Biochemist: The target is an EthD domain-containing protein from Sphingomonas, and the binder is a nanobody.

Target sequence: MIVSVLYPNHDGAKFDASYYKAKHAELAKEIWQPERVELIEGQAPGGGAAPFALIAHFHFASPESMGQAMANPRIGELQADVPNFTDITPTIMVGRAL

Starting design: QVQLQESGGGLVQPGGSLRLSCAASGRITGDDIHSWFRQAPGKEREFVAVAIGGGVIIFYADSVQGRFTVSRDDAKNTVYLQMNSLKPEDTAVYYCAISNLLFPNRQGHYWGQGTQVTVSA

A model of the two together, with the target as the first chain:
């Protein structure tokens, strides 16, 4: 099971990818204990602004581990950290690997 | 702010059924992640079920798979846990939880106060 956190880009958006990688993603690993994390900094193939500033994929070993992560009482710490790296409101998707 | 209230717990014999309700107040939408957990005396809180995408994606703990069913009533802003074939091992306080990871202007993780389920002869 995969939880994907997407940060849609817009004019004037602020996103600190170094902070995300060094601090926010590490906090997320601590709280959610995913099996694997992928961080993708957005790039437009034509050289313009990418549609997403960053995409993070959090891989969970089972539906049970994902359910526990989503219900973790410490999830408020993740939400409170968001202003430290971005003013973008994330979009979140839950999916399955095919 | 979201407030959650569980109801429908009680005493039931083994093999019996109960339906728990989780009524929500405040700003709840169908895209929130709804979870059920339980805690038996002296044990850690245990995952029971999670419903995502308004109930399109549902996962159950192995211990309740095939016996418990999650459902929802959007008109009543309420989520249900139907518990069938109850066993003494299902005795616990059951908690409803809501995570707002899917919606931008909501923060936090909300729990109800719990409802006691007791399965004994």

How does the nanobody sit?

Structural biologist: The structures and binding effects are plausible, but all are computed rather than measured. Numbering is sequential along each chain, with no antibody scheme.

The nanobody covers a largely helical patch. Its framework residues F37 and F47 lie along the target helix from E64 to A71. In CDR2, F59 rests against target M1, P63 and M66, while I33 of CDR1 meets target M70. In CDR3, S99 and H109 hydrogen-bond to the target backbone, and L101 reaches target W32, I75 and I92. This design is our first reference.

Biochemist: What happens to binding if we go with I33Y, S99D and R106W?

Structural biologist: It is predicted to weaken. In the reference, I33 packs against target M70, S99 bonds to that residue's backbone, and R106 grazes target Q79. The variant has no reliable pose. Aspartate cannot donate a hydrogen bond as serine can, and the new rings need room, but no single mutation can be blamed.

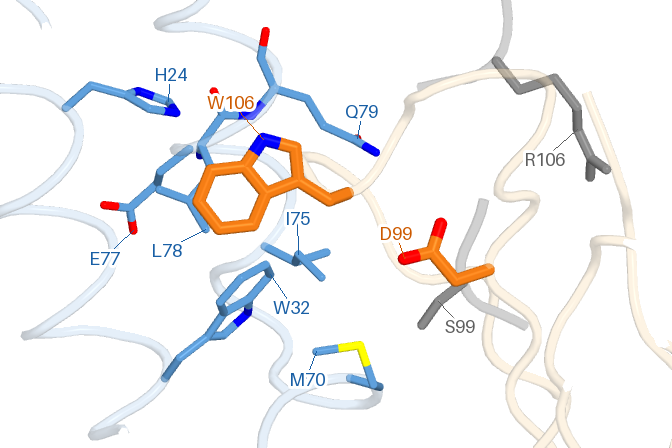
R106W and S99D laid onto the reference pose near target M70, I75 and Q79, with old side chains gray, new ones orange and target residues blue. Each close-up shows one of several predicted models, with close polar atoms joined by dashes; some don't hold up in repeat predictions, and the text doesn't count them.

Biochemist: Verdict on F103W?

Structural biologist: Neutral, by prediction. F103 in CDR3 has no consistent contact, whereas tryptophan lies against target V82, P83 and P90 and makes a backbone hydrogen bond to T89. The contacts don't explain why this brings no gain. The reference stays.

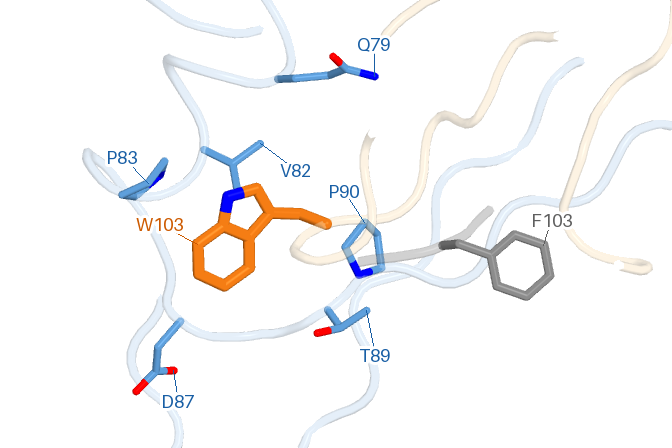
F103W near target V82, P83, T89 and P90, with the old binder laid onto the new pose.

Biochemist: Give me a call on F59Y, L101E and R106H together: keep, cut, or indifferent?

Structural biologist: Cut; predicted binding worsens. F59 and L101 both lie on largely nonpolar target surfaces, and R106 only brushes target Q79. The new design cannot be placed with confidence. Putting glutamate beside target W32, I75 and I92 could be costly, though its effect isn't isolated.

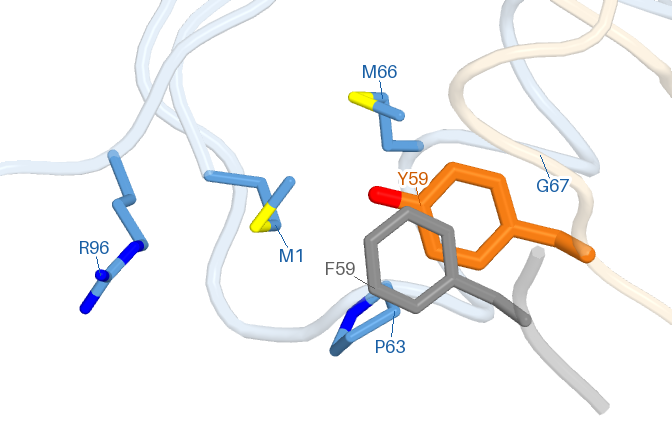
F59Y beside target M1, P63, M66 and G67.

Biochemist: Would I52L, S99R and N100Q be a step backward?

Structural biologist: Yes, modelled binding worsens. Beforehand, I52 in CDR2 touches target V94, S99 bonds to target M70, and N100 skims target Q79. No trustworthy pose emerges afterward. Arginine may be too large for serine's place, but either companion mutation could also be responsible.

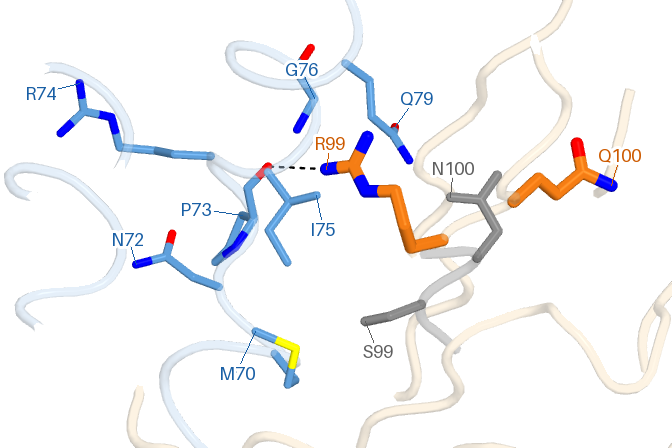
S99R and N100Q near target M70, N72, I75 and Q79.

Biochemist: Does the H109P design bind more tightly or more loosely than the reference?

Structural biologist: Neither; it is expected to bind about as well. Histidine touches target A71 and P73 and bonds to the A71 backbone. Proline retains only the P73 contact, and binder G108 loses its backbone bond to target Q79. Those bonds appear dispensable here. We stay with the starting design.

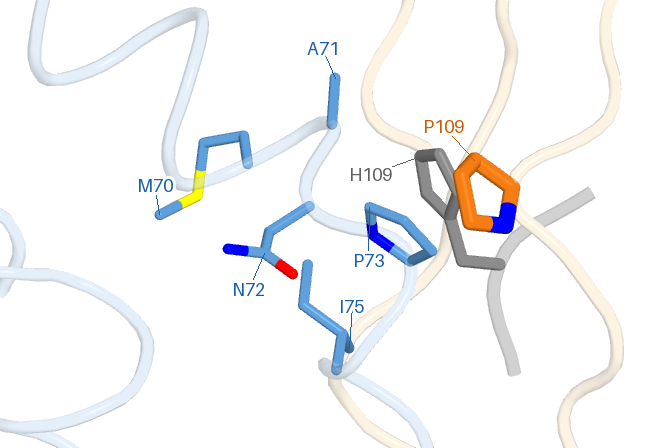
H109P beside target A71, N72 and P73.

Biochemist: What consequence does Q107S have for binding?

Structural biologist: Essentially none is predicted. This CDR3 glutamine only brushes target Q79, and serine makes no lasting contact, so there is probably little to lose. It isn't carried forward.

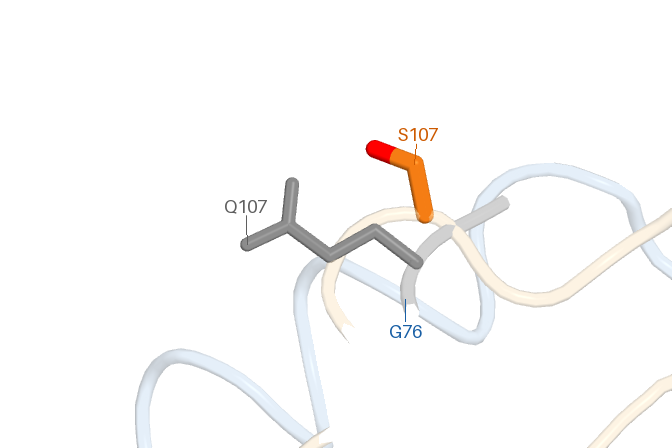
Q107S near target G76, with the old binder laid onto the new pose.

Biochemist: What happens if we go with I33A?

Structural biologist: Predicted binding improves, and this becomes the reference. Isoleucine presses against target M70, while alanine hardly reaches it. Binder L101 also loses its contact with target I92, and binder G108 its bond to target Q79. These losses don't explain the gain; perhaps a smaller side chain lets the nanobody settle more comfortably against the helix.

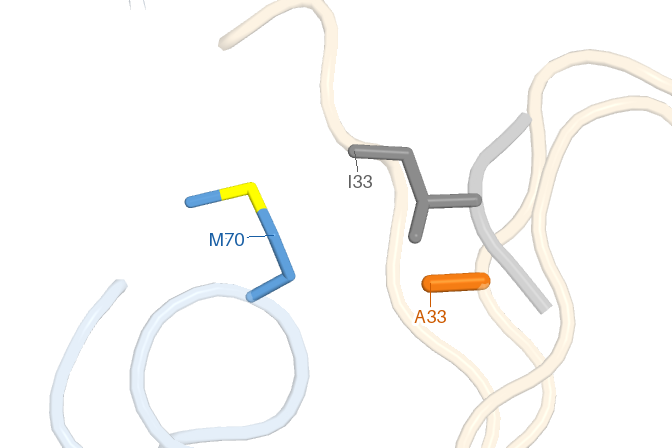
I33A beside target M70.

Biochemist: Verdict on F59M?

Structural biologist: Neutral in the prediction, so phenylalanine stays. Its ring now covers target M1, P63, M66 and G67. Methionine keeps only M66 and G67, which suggests that a sizeable nonpolar side chain over that part is enough.

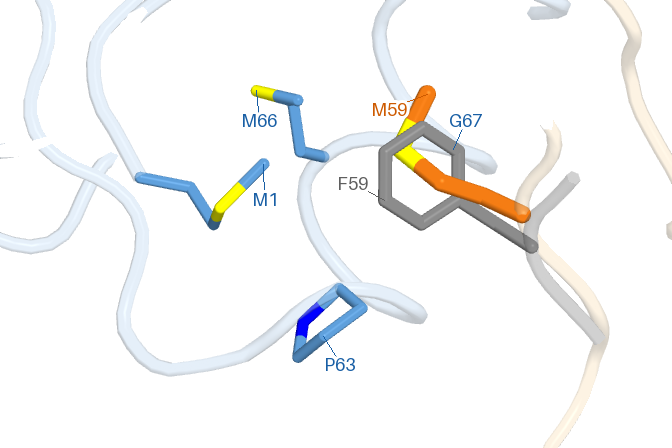
F59M with target M1, P63, M66 and G67.

Biochemist: Keep, cut, or indifferent on F59K?

Structural biologist: Cut; computed binding is far worse. Where phenylalanine covers that patch of methionines and proline, lysine yields no dependable pose. It is long and flexible like methionine, so the likely problem is burying its charge against a nonpolar surface.

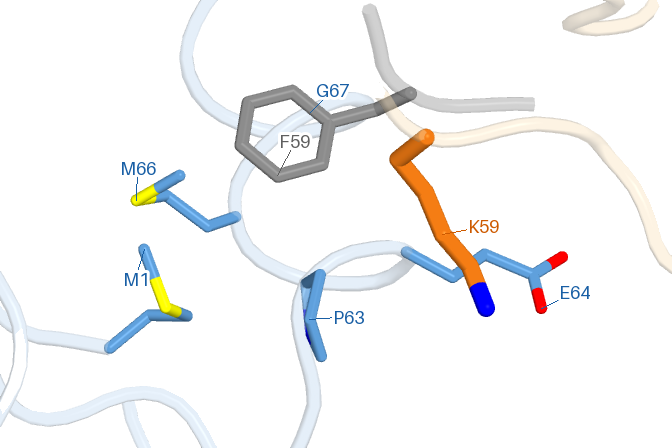
F59K near target M1, P63, E64 and M66.

Biochemist: Would F59S be a step backward?

Structural biologist: Yes, predicted binding worsens, though less than with lysine. Again the placement is uncertain. Serine is small and polar, and presumably cannot cover target M66 and G67 as phenylalanine and methionine do.

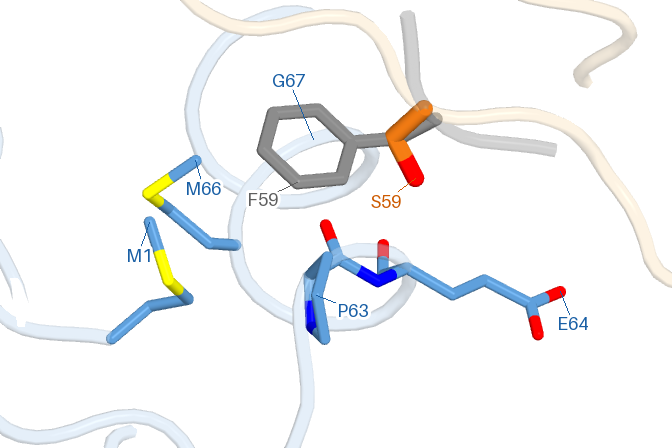
F59S near target M1, P63, M66 and G67.

Biochemist: With I33A in place, does F103W make binding tighter or looser?

Structural biologist: Tighter, as modelled, and it joins the reference. Here F103 already touches target Q79 and I92. Tryptophan keeps Q79 and exchanges I92 for V82 and P90, while binder I52 gains contact with target V94. The broader ring plausibly suits that valine and proline surface. The same mutation is neutral in the starting design, so its value seems to depend on how the rest of the nanobody sits.

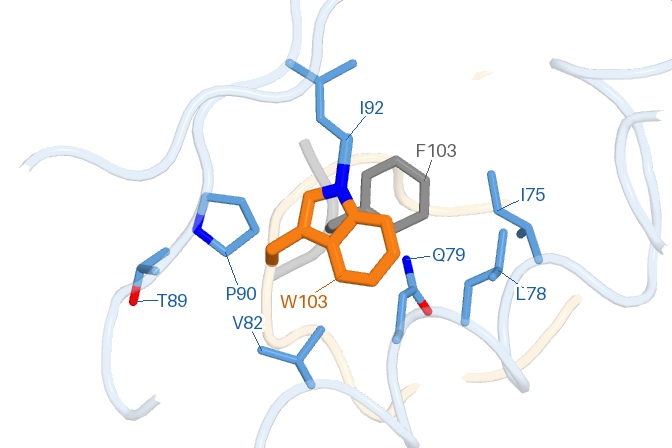
F103W among target Q79, V82, P90 and I92.

Biochemist: What consequence does S35V have?

Structural biologist: Binding is predicted to become much weaker. S35 in CDR1 only grazes target A71, and the valine design has no convincing pose. So slight a contact doesn't account for the loss. A branched side chain might crowd the interface or disturb the nanobody's own packing.

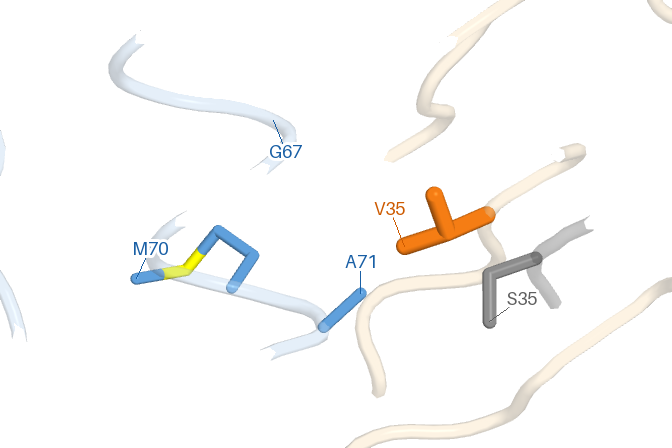
S35V near target G67, M70 and A71.

Biochemist: What happens to binding with S99Q?

Structural biologist: It improves in the prediction, so we keep it. In the current reference, S99 has lost its original bond to target M70 and merely skims target I75. Glutamine packs against I75 and hydrogen-bonds to the backbone of target N72. Its extra length probably brings a neutral amide within reach of that loop.

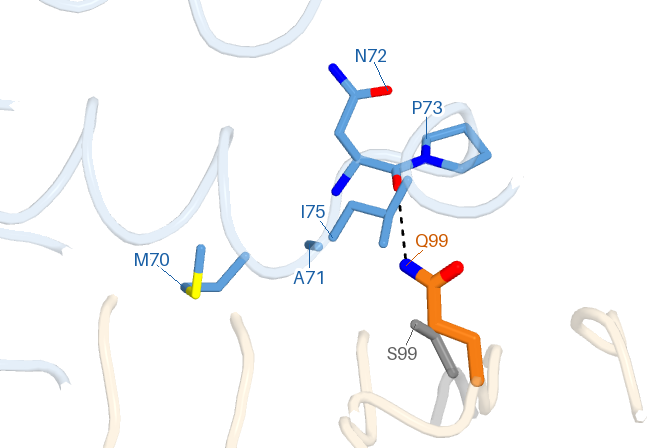
S99Q beside target M70, N72 and I75.

Biochemist: Verdict on V56R, N100S and H109P together?

Structural biologist: Beneficial, by prediction, and all three enter the reference. Position 56 in CDR2 has no stable target contact before or after. N100 makes a backbone hydrogen bond to target Q79, which serine only brushes, and proline preserves histidine's contact with target P73. Meanwhile, binder L101 gains a backbone bond to target Q79, and binder R106 settles against target G76 and Q79. CDR3 may be seated better, but no one mutation can take the credit.

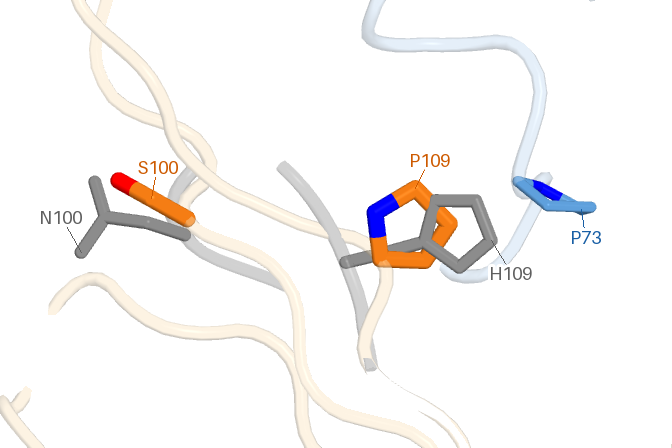
H109P and N100S, shown with target P73.

Biochemist: Give me a call on Q99S.

Structural biologist: Cut; expected binding worsens. The bond to the target N72 backbone disappears, leaving serine in faint contact with target I75, and binder L101 loses its bond to target Q79. This reversal supports the idea that glutamine's reach helps hold CDR3 in place.

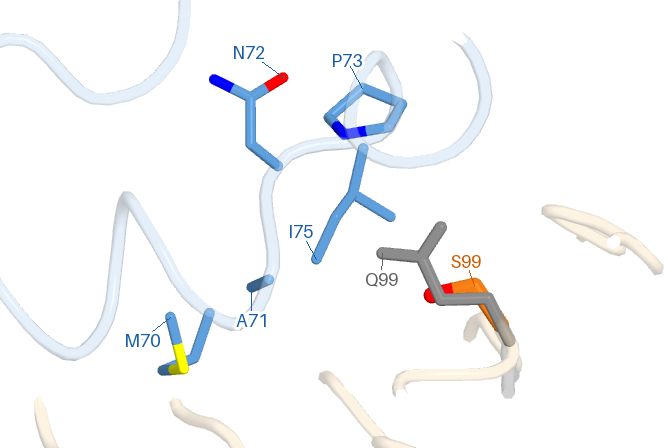
Q99S near target N72, P73 and I75.

Biochemist: Would L102D be a step backward?

Structural biologist: No, the prediction is more like standing still. This CDR3 leucine lightly touches target Q79, and aspartate makes a backbone hydrogen bond to it. The side chain may be exposed enough to tolerate a charge. Leucine stays.

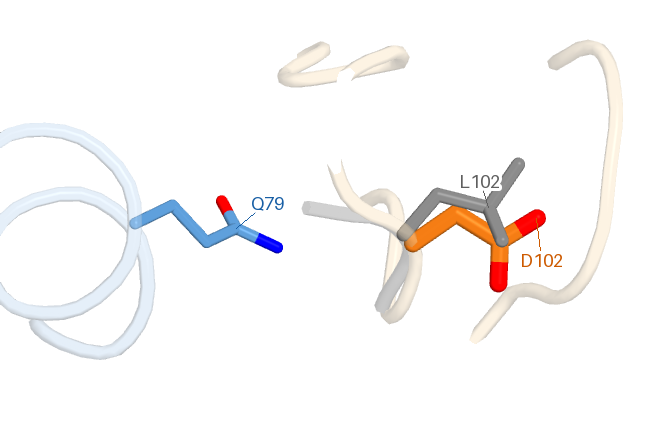
L102D beside target Q79.

Biochemist: Which design comes out best overall?

Structural biologist: The one carrying I33A, V56R, S99Q, N100S, F103W and H109P. It is predicted to bind far better than the start, with a confidently modelled interface.

Final design: QVQLQESGGGLVQPGGSLRLSCAASGRITGDDAHSWFRQAPGKEREFVAVAIGGGRIIFYADSVQGRFTVSRDDAKNTVYLQMNSLKPEDTAVYYCAIQSLLWPNRQGPYWGQGTQVTVSA

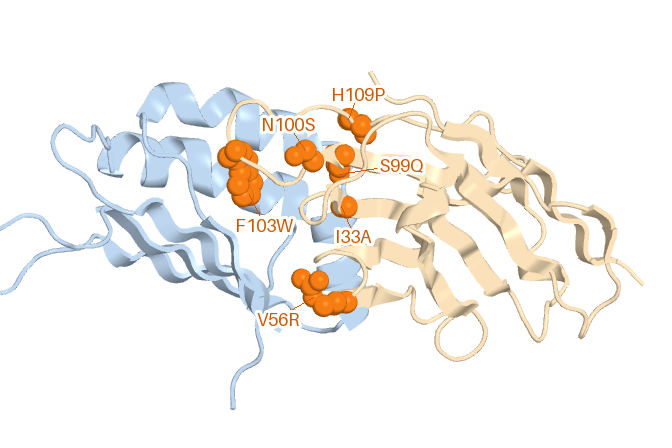
The whole final complex, with the target pale blue, the binder pale orange and side chains that differ from the start as orange spheres.

Biochemist: So what does this target want from a binder?

Structural biologist: The predictions favor nonpolar cover over the target helix from P63 to A71, supplied by binder F37, F47, V50, I52 and F59. Of these, only position 59 is varied alone, and it needs a substantial hydrophobic side chain, either phenylalanine or methionine. Nearby, they favor small residues: alanine at binder position 33 and serine at 35.

In CDR3, they favor glutamine at 99 to reach the target N72 backbone and, once I33A is present, tryptophan at 103 against target Q79, V82 and P90. Binder L101, R106 and P109 add contacts along the target from P73 to Q79, although V56R, N100S and H109P are supported only as a group. Binder positions 102 and 107 tolerate the substitutions tried.

The predictions argue against lysine or serine at binder position 59, valine at 35, and shortening the glutamine at 99 to serine.